Side-chain edits in a minibinder against a Noviherbaspirillum GFA family protein

The target is a GFA family protein from Noviherbaspirillum.

Target sequence: MSLFTYRGGCGCGAISVEAALCNDASRYRPRACDCSFCTRHGAAYLSDAEGRLVIRAEGHDSLRRYRQGSGNAECLFCGRCGVLASMVCRIDGRLRGTLNSRTLDEMAAFGDPARVSPKMLSVEEKMERWRQMWFGNVIIDAD

Starting binder sequence: NFTRKLTRRQAAEVLVELTRIADKDLGSPALVKALEYVHRQAIRLKTENVRENSARYLAAARQ

The predicted pose of the binder on its target:
């Protein structure tokens, strides 16, 4: 059974991404988080718990990491052009992640982003949603 | 082939290709051997992400 693969990257090419999804793009609506951090980046997140997310960085220092205040998730940026590519979180010993759909070459094939307000959830509620929704197979090639 | 030492980047790239193969044919003896190889490389290279992912695919392939 084949996955539907979509590719993209940052603005300068130093970071590339690949999302392998169980359905074609039209079945997904990216989640536009309304918190101030995410709106400043214009981010809309895409995930599939049964899919795979691959993030590749060309150089050793091309991938920058930033952990927000509560320490829930780690943001992954291109260290050269600043594009937010992904957020990852280790949950129950397993790395899970969500992709900023703005990095995808075929973003227009996806459904219109839908506003979400995760800030209204407790930390426990957020992590439970991520356990269920975020990619369960995340590979980071940054060396 | 399975005795060659990989770099960290090569191990990650091989893992990604093996996951694509696993999407189509999980459990083949050839896939299991290749995953075991990458897993050993990941341990030697101390690449946590590759080690964890290869271990998970091995568990799935071996049932």
């Amino acid at each position: 059974m084949s996955l539907f693969t979509y590719r993209g990257g940052c603005g300068c090419g130093a970071i590339s991404v690949e999302a392998a999804l169980c359905n074609d793009a039209s079945r997904y609506r990216p989640r536009a988080c309304d918190c101030s951090f995410c709106t400043r980046h214009g981010a809309a997140y895409l995930s599939d718990a049964e899919g795979r997310l691959v993030i590749r960085a060309e150089g050793h220092d091309s991938l920058r990491r930033y952990r927000q205040g509560s320490g829930n998730a780690e943001c992954l940026f291109c260290g050269r052009c600043g594009v937010l590519a992904s957020m990852v979180c280790r949950i129950d010993g397993r790395l899970r992640g969500t992709l900023n759909s703005r990095t995808l070459d075929e973003m227009a094939a996806f459904g219109d982003p839908a506003r979400v307000s995760p800030k209204m959830l407790s930390v426990e509620e957020k992590m439970e949603r991520w356990r269920q929704m975020w990619f369960g197979n995340v590979i980071i090639d940054a060396d | 082939n399975f005795t060659r030492k990989l770099t960290r980047r090569q191990a990650a790239e091989v893992l990604v290709e093996l996951t694509r193969i696993a999407d189509k044919d999980l459990g083949s003896p050839a896939l299991v051997k290749a995953l075991e190889y990458v897993h050993r490389q990941a341990i030697r290279l101390k690449t946590e992400n590759v080690r964890e992912n290869s271990a998970r695919y091995l568990a799935a392939a071996r049932q």

All structures and changes in binding described here are computed predictions, not laboratory measurements.

1. What does N to V at position 53, in the binder's third helix, do? It is predicted to improve binding greatly. N53 hydrogen-bonds to the backbone of target V138, whereas valine packs against target I139. Elsewhere, binder E13 gains a salt bridge to target R56, and binder Y57 a hydrogen bond to target R52. A nonpolar neighbor probably suits I139 better than an amide does. This mutant becomes the parent sequence.

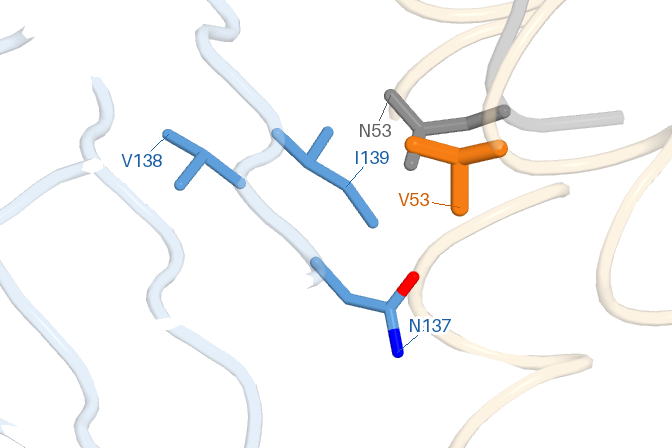
N to V at position 53 near target N137, V138 and I139, with the old side chain gray, the new one orange and target residues blue. In every panel, a dashed line is a polar contact in that particular model; the text follows the consensus of the predictions, so the two can differ.

2. How does R to I at position 9, in the first helix, fare? The mutant ranks far lower than the parent sequence. Arginine forms a salt bridge with target D141, hydrogen-bonds to the backbone of target A57 and lies against target D143. Isoleucine keeps only the D143 contact, suggesting that this acidic patch favors a long, positive side chain.

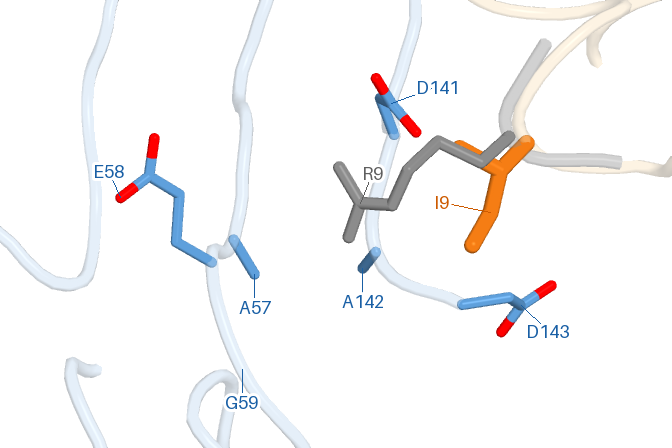
R to I at position 9, with target A57, D141 and D143.

3. What follows from R to A at position 56, in the third helix? The edit is computed to be unfavorable. Binder R56 packs against target R94 and hydrogen-bonds to target N137 and the backbone of G136. Alanine loses both bonds and only grazes R94. Those contacts apparently outweigh the cost of placing two positive charges close together.

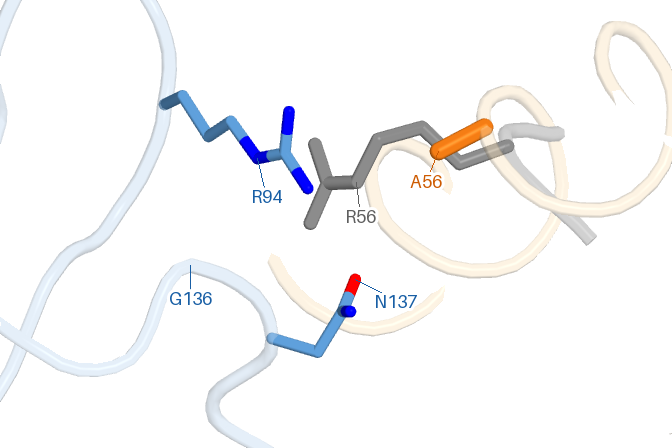
R to A at position 56, with target R94, G136 and N137.

4. What is the effect of D to F at position 23, in the first helix? It is predicted to impair binding severely. Aspartate rests against target L3 and forms a salt bridge with target R52. The mutant cannot be placed reliably on the target, so its contacts are unknown, but losing the charge and adding a bulky ring are plausible causes.

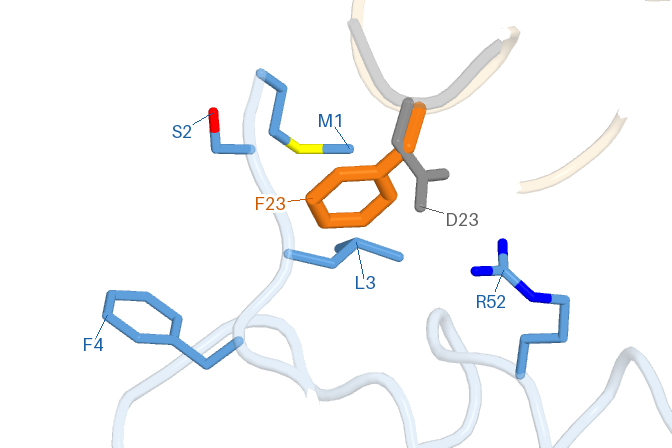
D to F at position 23, overlaid on the parent sequence's pose, with target M1, L3 and R52.

5. Where does N to T at position 49, in the third helix, rank? It ranks far lower. Asparagine hydrogen-bonds to the backbone of both target V138 and I140. Threonine packs against target I139 and I140 but keeps only the bond to I140, and binder V16 loses its contact with I139. The amide, which can both donate and accept hydrogen bonds, seems better matched to this strand.

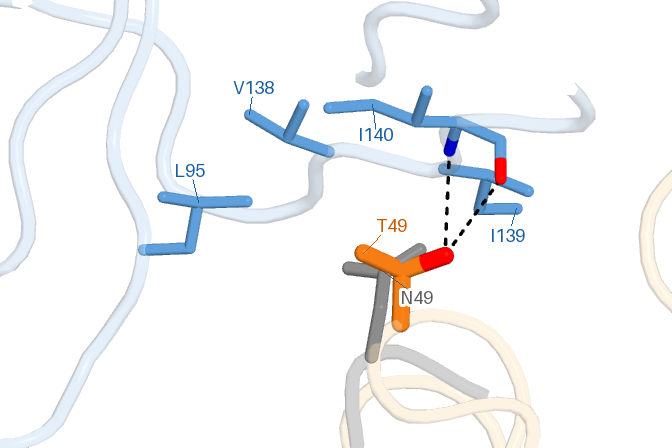
N to T at position 49, with target V138, I139 and I140.

6. What happens with A to R at position 12, in the first helix? The computed effect is unfavorable. Alanine simply touches target D141, while arginine adds salt bridges to target D141 and D143. However, binder R9 loses its hold on D141 and its hydrogen bond to target A57. The two arginines may be competing for one partner.

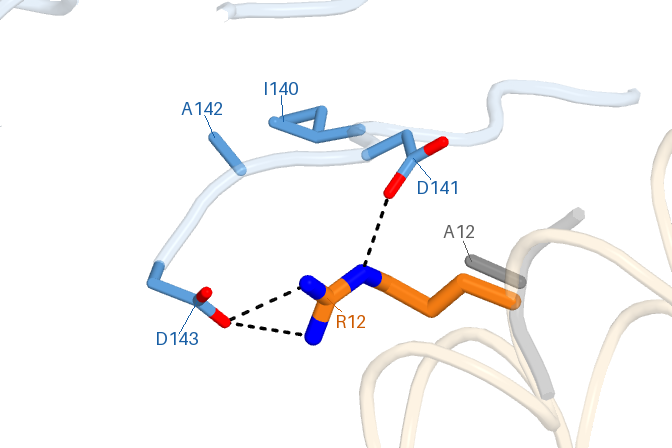
A to R at position 12, with target D141 and D143.

7. How does R to Y at position 9 compare with the parent sequence? This mutant ranks lower. Tyrosine still packs against target D141, but the salt bridge, the hydrogen bond to target A57 and the contact with target D143 disappear. As with isoleucine, packing seems unable to replace arginine's polar interactions.

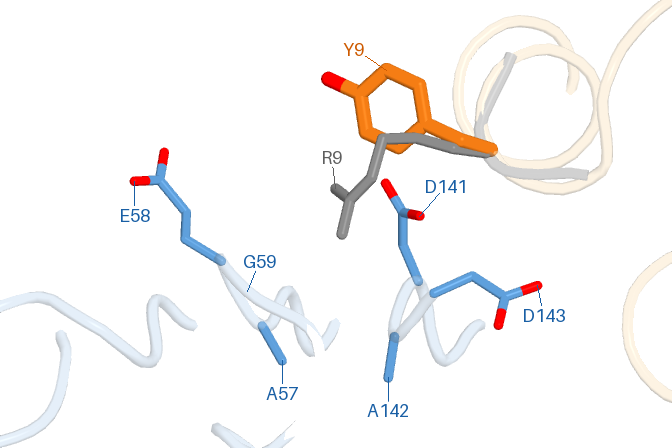
R to Y at position 9, with target A57, D141 and D143.

8. What does L to H at position 15, in the first helix, do? A large impairment of binding is predicted. Leucine lies against target I139, whereas the histidine mutant has no dependable modelled pose. A polar ring is probably a poor partner for that hydrophobic side chain.

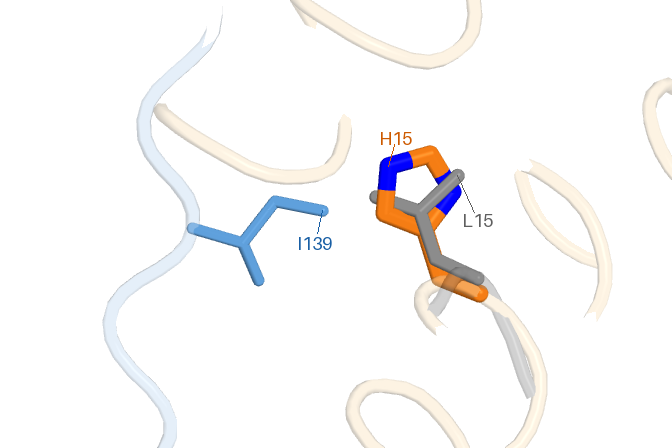
L to H at position 15, overlaid on the parent sequence's pose, with target I139.

9. What comes of Y to W at position 57, in the third helix? It is computed to be unfavorable. Tyrosine hydrogen-bonds to target R52, while tryptophan merely brushes target R52 and N137. Binder E48 and E52 gain packing against target R90 and R94, respectively, but this apparently does not make up for the poorer fit at position 57.

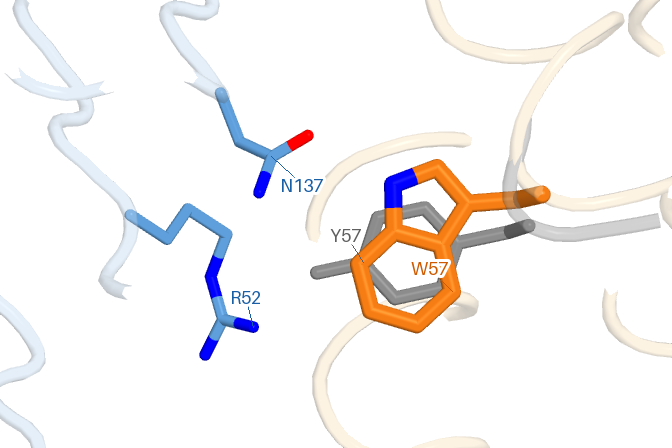
Y to W at position 57, with target R52 and N137.

10. How does D to E at position 23 fare? The mutant ranks lower. Glutamate keeps the contact with target L3 and the salt bridge to target R52, and its backbone gains a hydrogen bond to that of target M1. Yet binder T19 loses its contacts with R52, and binder E52 its salt bridge to target R90. The extra length may disturb the surrounding fit, so charge alone seems insufficient.

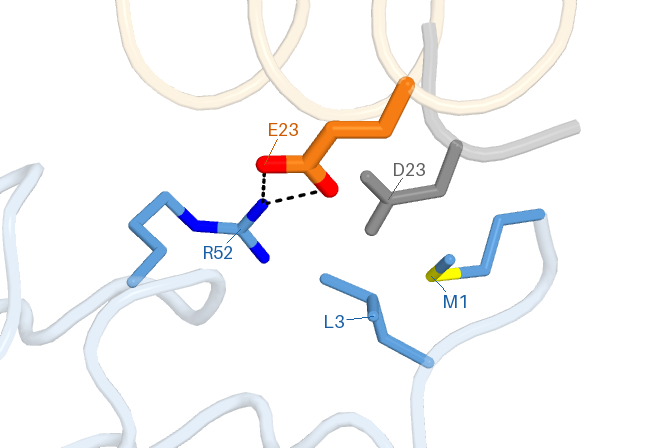
D to E at position 23, with target M1, L3 and R52.

11. What is the result of T to E at position 19, in the first helix? The edit is predicted to impair binding greatly. Threonine both packs against target R52 and hydrogen-bonds to it. Glutamate might seem a natural partner for arginine, but the mutant's placement is too uncertain to show any contacts. Perhaps a longer, charged side chain does not fit beside an arginine already paired with binder D23.

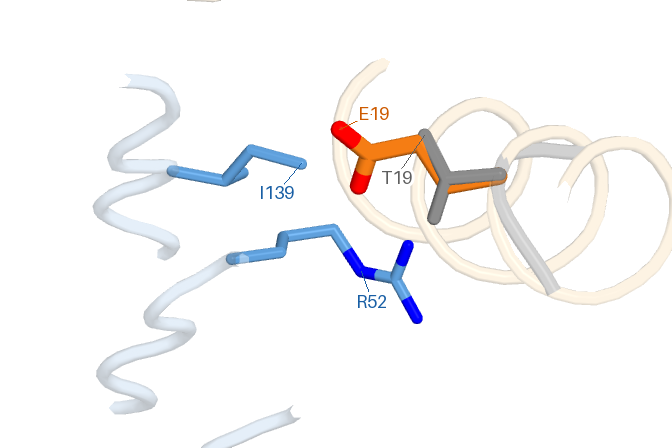
T to E at position 19, overlaid on the parent sequence's pose, with target R52 and I139.

12. What about N to H at position 49? This edit is computed to be unfavorable. Histidine packs against target L95 and I139 and keeps the hydrogen bond to the backbone of target I140. Like threonine, it loses the bond to target V138, which supports the inference that asparagine's pair of bonds matters.

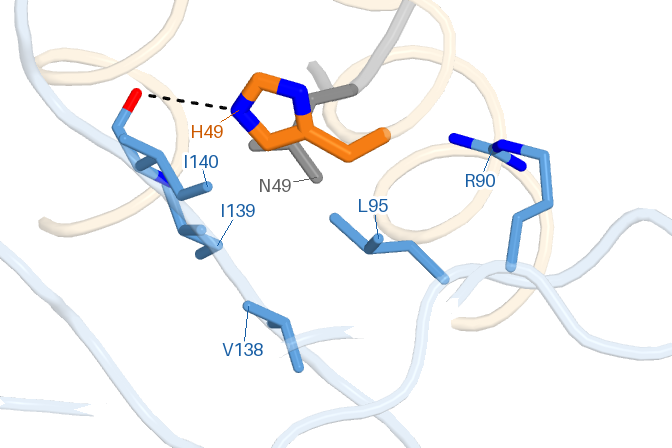
N to H at position 49, with target L95, V138, I139 and I140.

13. Where does A to F at position 12 rank? It ranks higher. Alanine reaches only target D141, whereas phenylalanine lies against target V54, R56, I139, I140 and D141. Binder R9 loses its hydrogen bond to target A57, but keeps its salt bridge to D141 and adds one to target E58. The ring appears to fill available space without competing for D141 as arginine may. This mutant becomes the parent sequence.

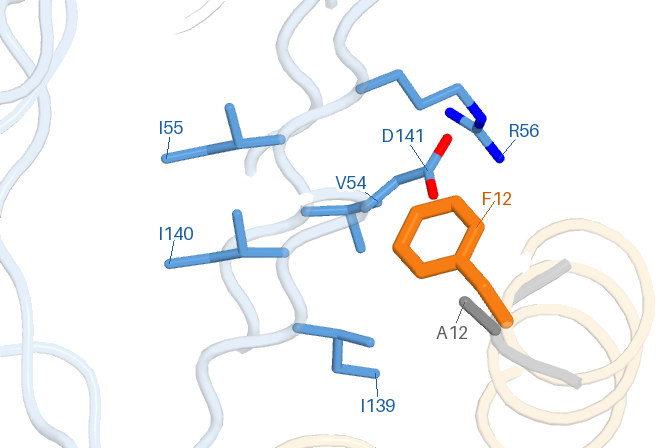
A to F at position 12, with target V54, R56, I139, I140 and D141.

14. What does L to F at position 15 do? It is predicted to improve binding. Both side chains pack against target I139. Binder R9 regains its hydrogen bond to target A57, while binder V16 loses contact with I139. The contacts do not fully explain the gain, though a large nonpolar ring may cover I139 better than leucine, without histidine's polarity. The edit joins the parent sequence.

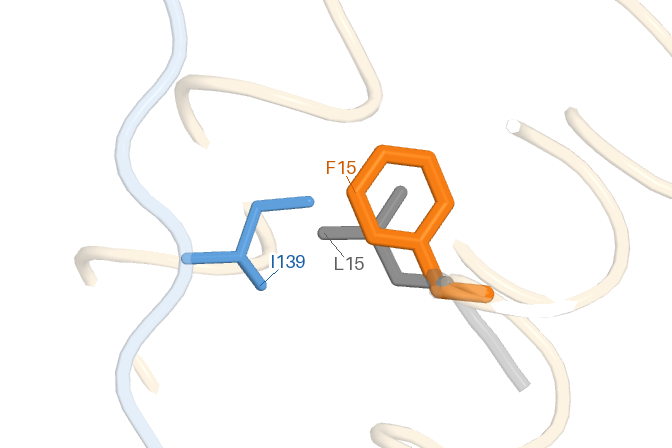
L to F at position 15, with target I139.

15. What follows from E to N at position 52, in the third helix? The mutant ranks about level with the parent sequence, and the edit is not kept. Glutamate forms a salt bridge with target R90, which asparagine scarcely reaches. That bridge seems to contribute little, perhaps because water competes for both charges.

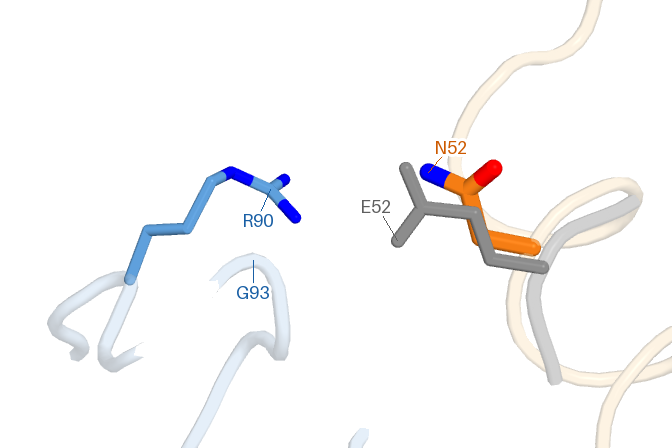
E to N at position 52, with target R90 and G93.

16. How does R to P at position 9 fare? Binding is predicted to be impaired. Arginine's salt bridges to target E58 and D141 and its hydrogen bond to target A57 vanish, and proline makes no lasting contact with the target. All three replacements at this position lose the positive charge, the likely common cause, though the contacts do not explain why isoleucine costs the most.

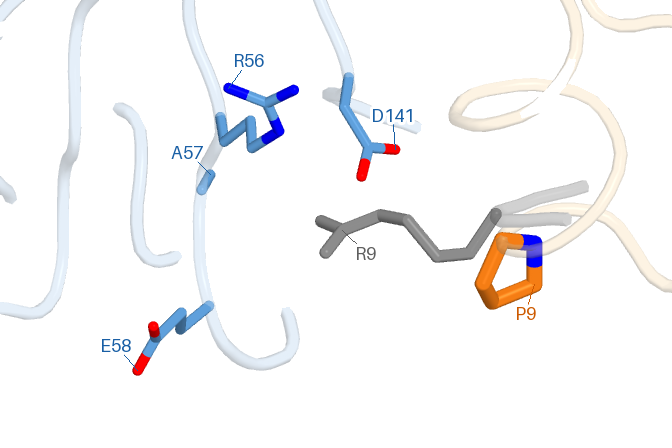
R to P at position 9, with target A57, E58 and D141.

The best design carries three edits: N to V at position 53, A to F at position 12 and L to F at position 15. It ranks far higher than the starting binder, and its interface is predicted with confidence.

Final binder sequence: NFTRKLTRRQAFEVFVELTRIADKDLGSPALVKALEYVHRQAIRLKTENVREVSARYLAAARQ

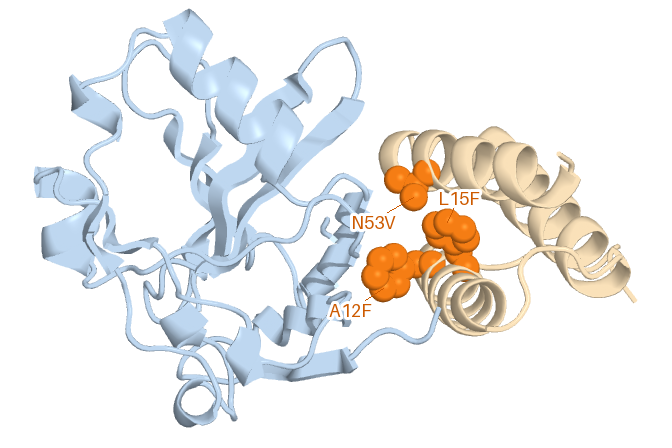
The final complex, with the target pale blue, the binder pale orange and the side chains that differ from the start as orange spheres.

The predictions favor nonpolar side chains around target I139: valine at binder position 53 and phenylalanine at 12 and 15, with F12 also reaching target V54. Polar contacts surround this patch. The binder does best with N49 bonding to the backbone of target V138 and I140, R9 facing target E58 and D141, and its own R56 reaching target G136 and N137. Target R52 favors binder T19, the short acid D23 and Y57, while the charge at binder position 52 appears dispensable.

The predictions argue against histidine at position 15, arginine at 12, glutamate at 19, tryptophan at 57, a longer or aromatic side chain at 23, and edits that give up the polar contacts at 9, 49 or 56.